A methionine on one of the target's helices sits at the centre of this binding site, flanked by other nonpolar side chains, with an aspartate toward one edge and an arginine in a loop at the other. The target is a glyoxalase from an Actinomycetota bacterium, and the binder is a nanobody of 120 residues. Every structure and every verdict on binding that follows comes from computation, with no experimental measurement behind it.

The target sequence is: MPKSVHHVNLSVPEDGARAEGDWLIAMLGYVEVEGGPDIQAMLEPMGRRVWWFEADDGSQVHLSPNPDHLVVSAAHTAIRLDDDLDPCIGRLEAGGFETRTLAFDGERHVFVTDPAGNLWELVGP

The starting nanobody is: QVQLQESGGGLVQAGGSLRLSCAASGRTFNLVIMAWFRQTPGKEREFVAAIDLEDSTTLYADSVKGRLTISRGNAKNTVSLQMNVLKPDDTAVYYCAALSNEFGEYSLYWGQGTQVTVSS

The two are predicted to dock like this:
């Protein structure tokens, strides 16, 4: 039986990881994390890095810069926000990110497109 | 599933030279960096040198710059460390390390180490 999502790896444009990471932090509340100390010691001197972001439950988003980045229609990541949903919508709209809300099954389902063109669904009361 | 095998360690007098080699086997097609680290008993493992396998960029710790040279070996996924003008302070266990990037994920592999002893 699966336990939970460990991480999601998302494609971004080759130069898009910084903008995507900043959006995950500022809009969705992810925390940027580093790889372990040995991995960092090999990456940093070569100008390489991980693009890892952690949620409250320990699940992560990993970004893969990709020169062939493509958006797949309707494919999206859905995350649960409890009390943070309304503040999150506010931050998104203030930042110029258009949201679309659908309400069904007693919850709101808020859709938004991130800087890389990937679709997100934010779920809450 | 990458195995690293070091060779070339041994005893040498100060001022002498050694050449270490490291061969990677197994799932090696996504290796991006190979490196050498060293460790003396009671101290943290320290970086020595690295080579980026995609563009051959090299990097060295300040303590070894100009004396040690990392290079690609003749065989695929092999690196060498040419060690010149060796000092007693270079005495350590030398470890090969390799970093892969498969599916956007980094994995780090270590060899078992080879002893280098530099006598006065």
């Amino acid at each position: 039986m699966p336990k939970s999502v460990h991480h999601v790896n998302l494609s971004v444009p080759e130069d898009g990881a910084r903008a995507e990471g900043d959006w995950l932090i500022a809009m969705l509340g992810y925390v940027e994390v580093e790889g372990g100390p040995d991995i960092q010691a090999m990456l940093e001197p070569m100008g390489r890095r991980v693009w890892w972001f952690e949620a409250d439950d320990g699940s992560q988003v990993h970004l893969s810069p990709n020169p062939d980045h493509l958006v797949v229609s309707a494919a999206h990541t859905a995350i649960r926000l409890d009390d943070d949903l309304d503040p999150c919508i506010g931050r998104l709209e203030a930042g110029g990110f258009e949201t679309r809300t659908l309400a069904f099954d007693g919850e709101r389902h808020v859709f938004v497109t991130d800087p890389a063109g990937n679709l997100w669904e934010l779920v809450g009361p | 599933q990458v195995q690293l095998q070091e060779s070339g360690g041994g005893l040498v007098q100060a001022g002498g030279s050694l050449r270490l080699s490291c061969a990677a086997s197994g799932r090696t097609f996504n290796l991006v960096i190979m490196a050498w680290f060293r460790q003396t008993p009671g101290k943290e493992r320290e970086f020595v040198a690295a080579i980026d396998l995609e563009d051959s960029t090299t990097l060295y710790a300040d303590s070894v710059k100009g004396r040690l040279t990392i290079s690609r070996g003749n065989a695929k996924n092999t690196v060498s460390l040419q060690m010149n003008v060796l000092k007693p302070d270079d005495t350590a266990v030398y470890y090969c390390a390799a970093l892969s990037n498969e599916f956007g994920e980094y994995s780090l592999y270590w060899g078992q180490g080879t002893q280098v002893t530099v006598s006065s």

We number residues sequentially along each chain, without an antibody numbering scheme. The central methionine is the target's M42, and at the outset the binder surrounds it with I33, A35, F37, A97, L99 and L108. Its helical neighbours on the target include I39, L43, P45 and M46. The target's D38 forms a salt bridge with the binder's R45, and the target's R48 pairs with the binder's D52 and E54. The binder's E105 reaches across to hydrogen bond with H7, N9 and H62 on the target's strands. Each mutation is made in the binder, and each mutant is compared with the parent sequence, meaning the best design up to that point.

We begin in CDR3 with L99→E, which is predicted to be severely damaging. The leucine lies against the target's I39, M42 and L43, and with glutamate in its place the model no longer settles on a reliable arrangement of the complex. There are thus no new contacts to inspect, but a likely cause is the cost of stripping water from a carboxylate and setting it among nonpolar side chains. The parent keeps its leucine.

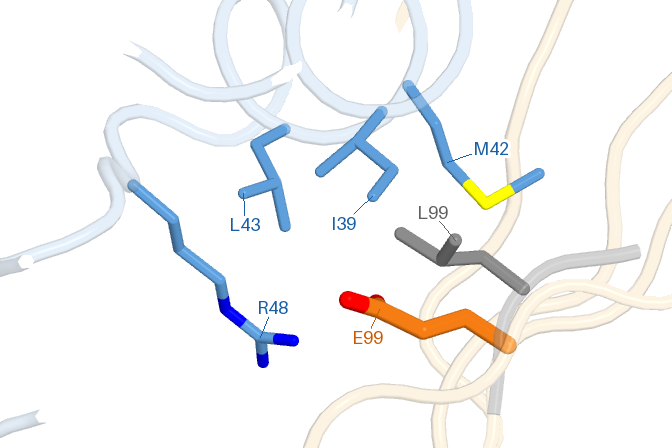
L99→E is shown with the target's I39, M42, L43 and R48, with the old side chain in gray, the new one in orange and target residues in blue. The close-ups each come from a single predicted structure, whose polar contacts are dashed; the text goes by what most predictions agree on, which may be fewer bonds.

With L99→I, the modelled interaction gets stronger. Isoleucine is as hydrophobic as leucine but branches closer to the backbone. It holds on to the target's M42 and L43, though not I39 in this model, and the binder's V32 now meets the target's R48. A subtly different fit may be responsible, but the contacts offer no clear explanation. This mutant becomes the parent sequence.

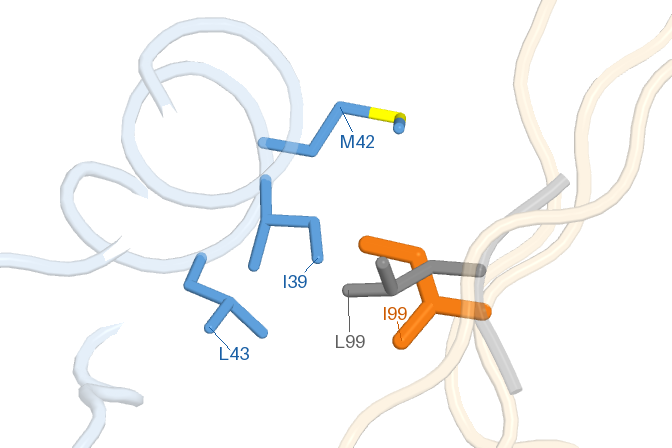
L99→I is shown with the target's I39, M42 and L43.

In CDR2, L59→V is predicted to be beneficial. Leucine touches only the target's P45, whereas the shorter valine touches M46 as well. Elsewhere, the binder's F37, F47 and D52 pick up contact with the target's D38, A41 and M46, respectively, while a hydrogen bond from the backbone of binder G104 to target S64 disappears. Perhaps the smaller side chain lets this face of the nanobody settle more closely onto the helix. We carry V59 forward alongside I99.

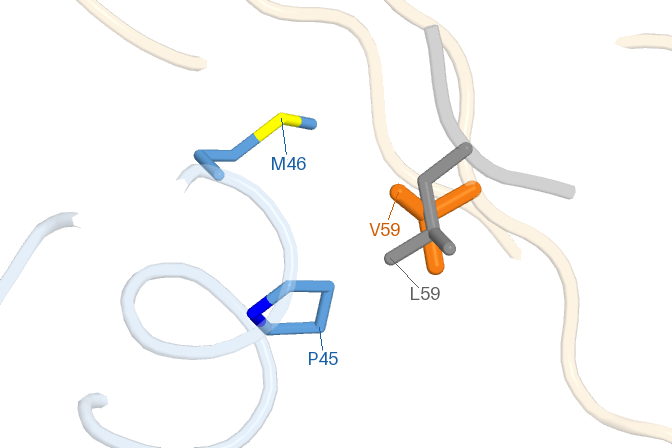
L59→V is shown with the target's P45 and M46.

Also in CDR2, D52→S is predicted to be neutral. Aspartate both touches the target's M46 and forms a salt bridge with R48. Serine keeps the first contact and gives up the second, and the G104 hydrogen bond to the target's S64 returns. The salt bridge seems dispensable, possibly because the binder's E54 also pairs with that arginine. With no gain, the parent retains D52.

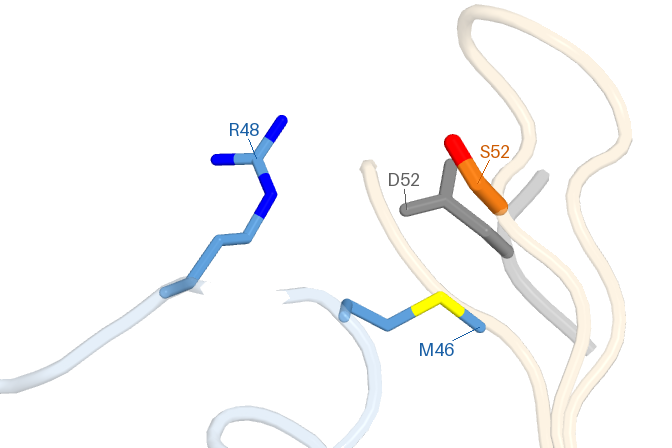
D52→S is shown with the target's M46 and R48.

Back in CDR3, computed binding goes down with I99→H. In the current parent's model, isoleucine reaches the target's I39, M42 and L43, but histidine reaches only M42. The binder's I33 also loses the target's L43, and several other contacts shift along the helix. A flat, polar ring appears to be a poor match for this greasy patch, which agrees with what we see for glutamate. Isoleucine stays.

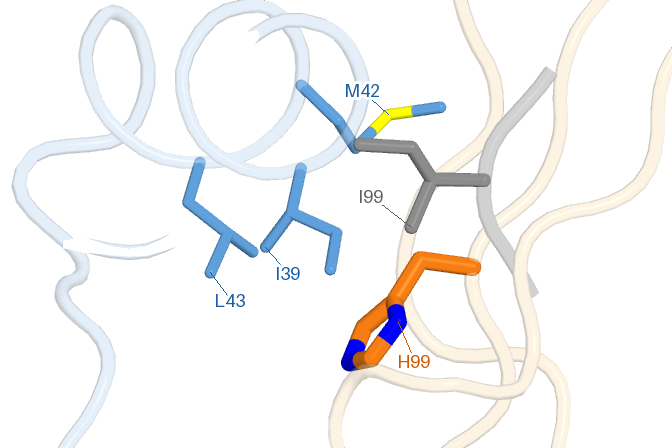
I99→H is shown with the target's I39, M42 and L43.

Further along CDR3, L108→R is predicted to destabilize the complex. Leucine rests against the target's I39 and M42. Arginine keeps M42, lets go of I39 and makes a salt bridge with the target's D38. That sounds attractive, but the binder's R45 loses its own salt bridge to D38 at the same time. The mutant seems to swap one ion pair for another while sacrificing hydrophobic contact, and we keep L108.

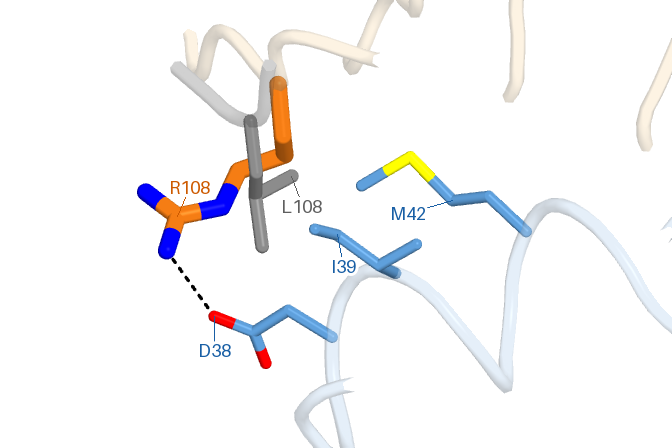
L108→R is shown with the target's D38, I39 and M42.

The CDR1 mutation I33→V is predicted to be tolerated, with essentially no change. Isoleucine spans the target's M42, L43 and M46, while valine, one carbon shorter, touches only M42. We might expect a penalty for the lost contacts, and none is apparent. Nonpolar contact with the central methionine may be what matters most here. The parent sequence is unchanged.

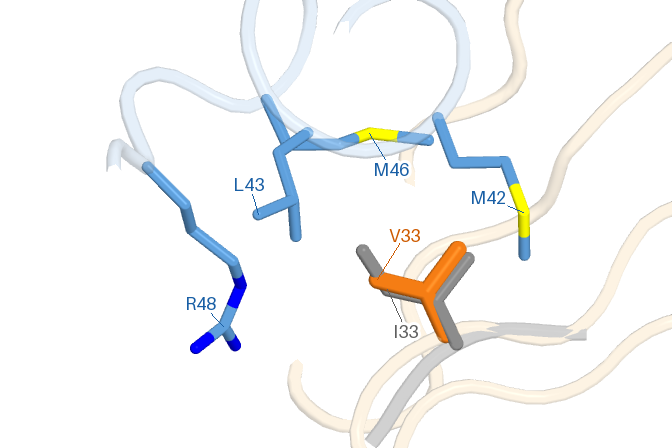
I33→V is shown with the target's M42, L43, M46 and R48.

The modelled interaction gets weaker with Y106→L in CDR3. Tyrosine sits against the target's L43, whereas leucine merely grazes L43 and V50. Other contacts fall away too: binder I33 with target L43, binder T57 with target M46, and the nonpolar contact of binder E105 with target H62. Hydrophobicity alone does not seem to suffice, and the broad aromatic ring may help seat the loop. Y106 remains.

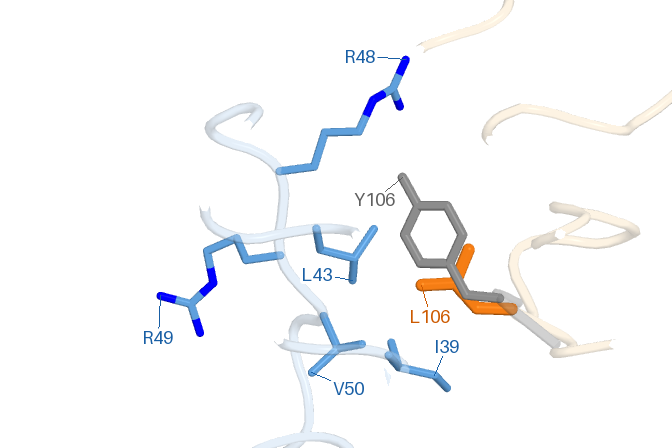
Y106→L is shown with the target's I39, L43, R48, R49 and V50.

For T57→M in CDR2, computed binding stays about level. Threonine touches the target's M46, and methionine does the same without finding any further partner. The longer, more hydrophobic side chain apparently has little to add at this spot, so the parent keeps threonine.

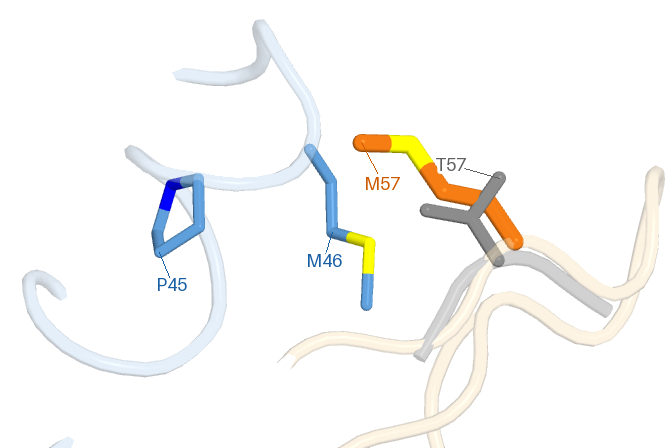
T57→M is shown with the target's P45 and M46.

Y106→R is predicted to be strongly deleterious. The tyrosine's contact with the target's L43 is gone, and although arginine hydrogen bonds to the backbone of the target's R49, it brings a positive charge close to the target's R48. The binder's E54 loses its salt bridge to R48, and I33 and T57 lose the same contacts as in the leucine mutant. Regaining the G104 bond to the target's S64 does not compensate. Both substitutions remove the ring, and charge repulsion plausibly explains why this one costs more. We stay with tyrosine.

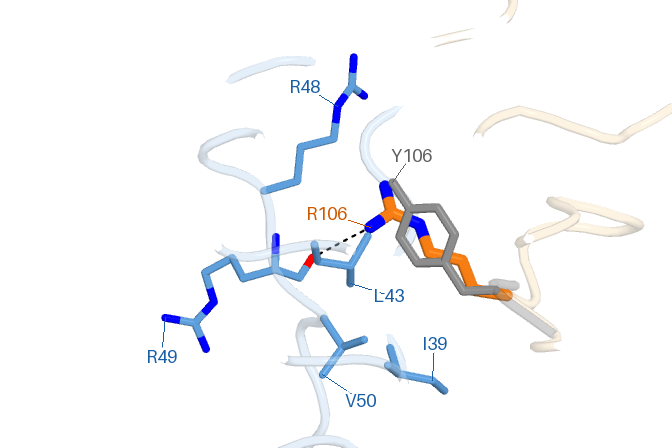
Y106→R is shown with the target's I39, L43, R48, R49 and V50.

At the base of CDR3, A97→D is predicted to be neutral. Aspartate touches the target's M42 just as alanine does. Around it, the binder's F37 and F47 change partners on the helix, Y106 gains the target's V50, and R45 loses its salt bridge with the target's D38. A charge beside the methionine might be expected to hurt, and the contacts do not tell us why it does not. The parent retains alanine.

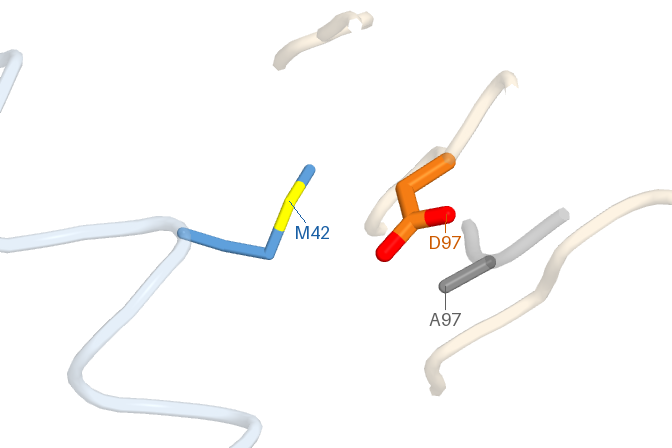
A97→D is shown with the target's M42.

Reversing a charge with D52→K leaves the modelled interaction about as strong as before. Lysine keeps the contact with the target's M46 but cannot form the salt bridge with R48. The binder's E54 loses its bridge to that arginine too, while Y106 gains a hydrogen bond to it. So a backup from E54 cannot be the whole explanation for the serine result. More likely, these ion pairs contribute little overall, as is common where water competes for the charges. D52 stays in the parent.

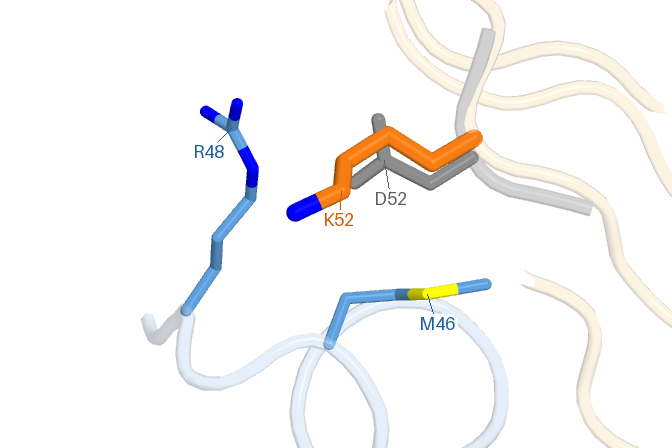
D52→K is shown with the target's M46 and R48.

The reversion I99→L, now in the presence of V59, is predicted to be neutral. Where isoleucine meets the target's I39, M42 and L43, leucine here meets only L43. The binder's Y106 gains the target's V50, while I33 loses L43 and E54 loses its salt bridge to R48. This tempers the earlier result, since isoleucine's predicted advantage may depend on the background or be less robust than it first appears. Either aliphatic residue seems to suit the position, and we keep I99.

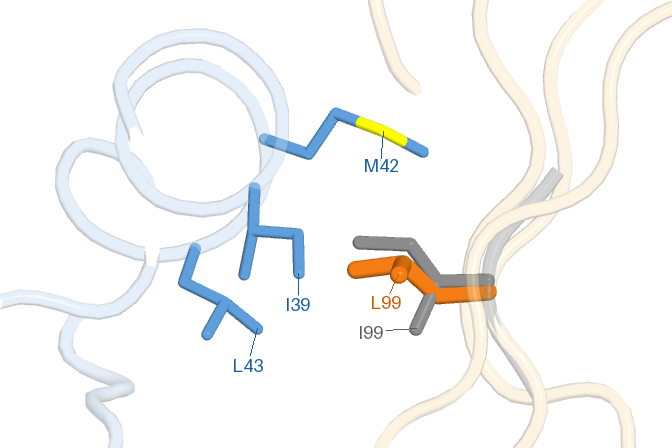
I99→L is shown with the target's I39, M42 and L43.

N101→Y, in CDR3, is predicted to stabilize the complex. Asparagine has no consistent contact with the target, while tyrosine just brushes the target's S64 and P65, and the backbone of the binder's G104 again hydrogen bonds to S64. The ring may help position the loop against the strands. That is tentative, because the direct contact is faint and the same hydrogen bond appears in mutants that bring no gain. Y101 joins V59 and I99 in the parent sequence.

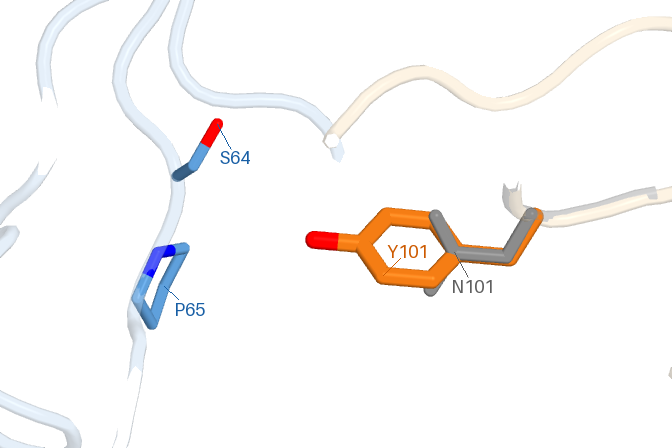
N101→Y is shown with the target's S64 and P65.

With Y101→E, computed binding goes down. Glutamate gives up the light contact with the target's S64 and P65 and forms a salt bridge with R48 instead. Meanwhile, the binder's G104 loses a backbone hydrogen bond to the target's N9, and Y106 loses contact with R48. The new ion pair may draw the loop out of a more favorable arrangement. The parent keeps its tyrosine.

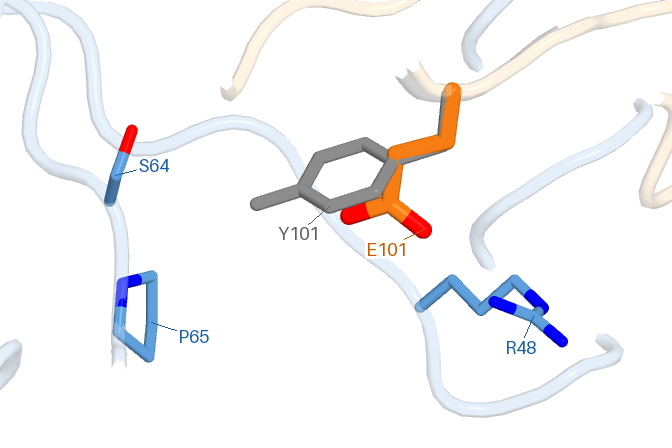
Y101→E is shown with the target's R48, S64 and P65.

The best design overall therefore carries L59→V/L99→I/N101→Y. Its modelled interaction is much stronger than that of the starting nanobody, and its interface is predicted with confidence.

The final sequence is: QVQLQESGGGLVQAGGSLRLSCAASGRTFNLVIMAWFRQTPGKEREFVAAIDLEDSTTVYADSVKGRLTISRGNAKNTVSLQMNVLKPDDTAVYYCAAISYEFGEYSLYWGQGTQVTVSS

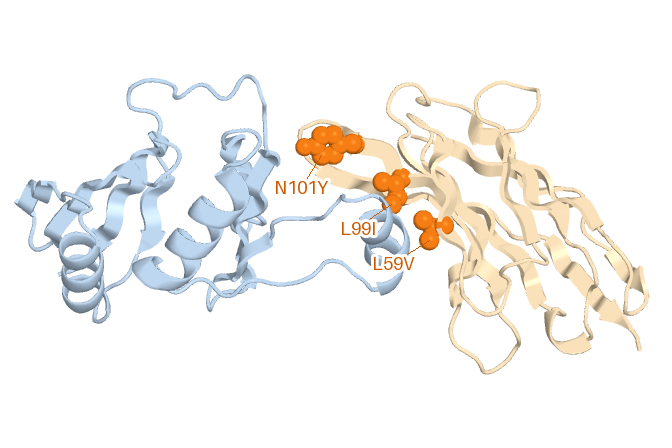
The whole final complex is shown with the target in pale blue, the binder in pale orange and the side chains that differ from the start as orange spheres.

So what does this target want from a binder? The predictions favor a close nonpolar fit around the target's M42 and its neighbours I39, L43 and M46. On the binder, that means isoleucine or leucine at 99, leucine over arginine at 108, and the tyrosine ring at 106, against the target's L43 and R48. They also favor a compact valine at 59, facing the target's P45 and M46, and tyrosine at 101, near S64 and P65. The binder's G104 and E105 supply hydrogen bonds to the target's strands, though no mutant tests them directly. Binder positions 33, 52, 57 and 97 accept the substitutions tried without a predicted gain.

The predictions argue against glutamate or histidine at binder position 99, and against replacing the ring at 106, especially with a positive charge that lands beside the target's R48. They also discourage trading a well-fitting side chain for a salt bridge to the target's D38 or R48, since in these models shape and hydrophobic contact appear to count for more than an added ion pair.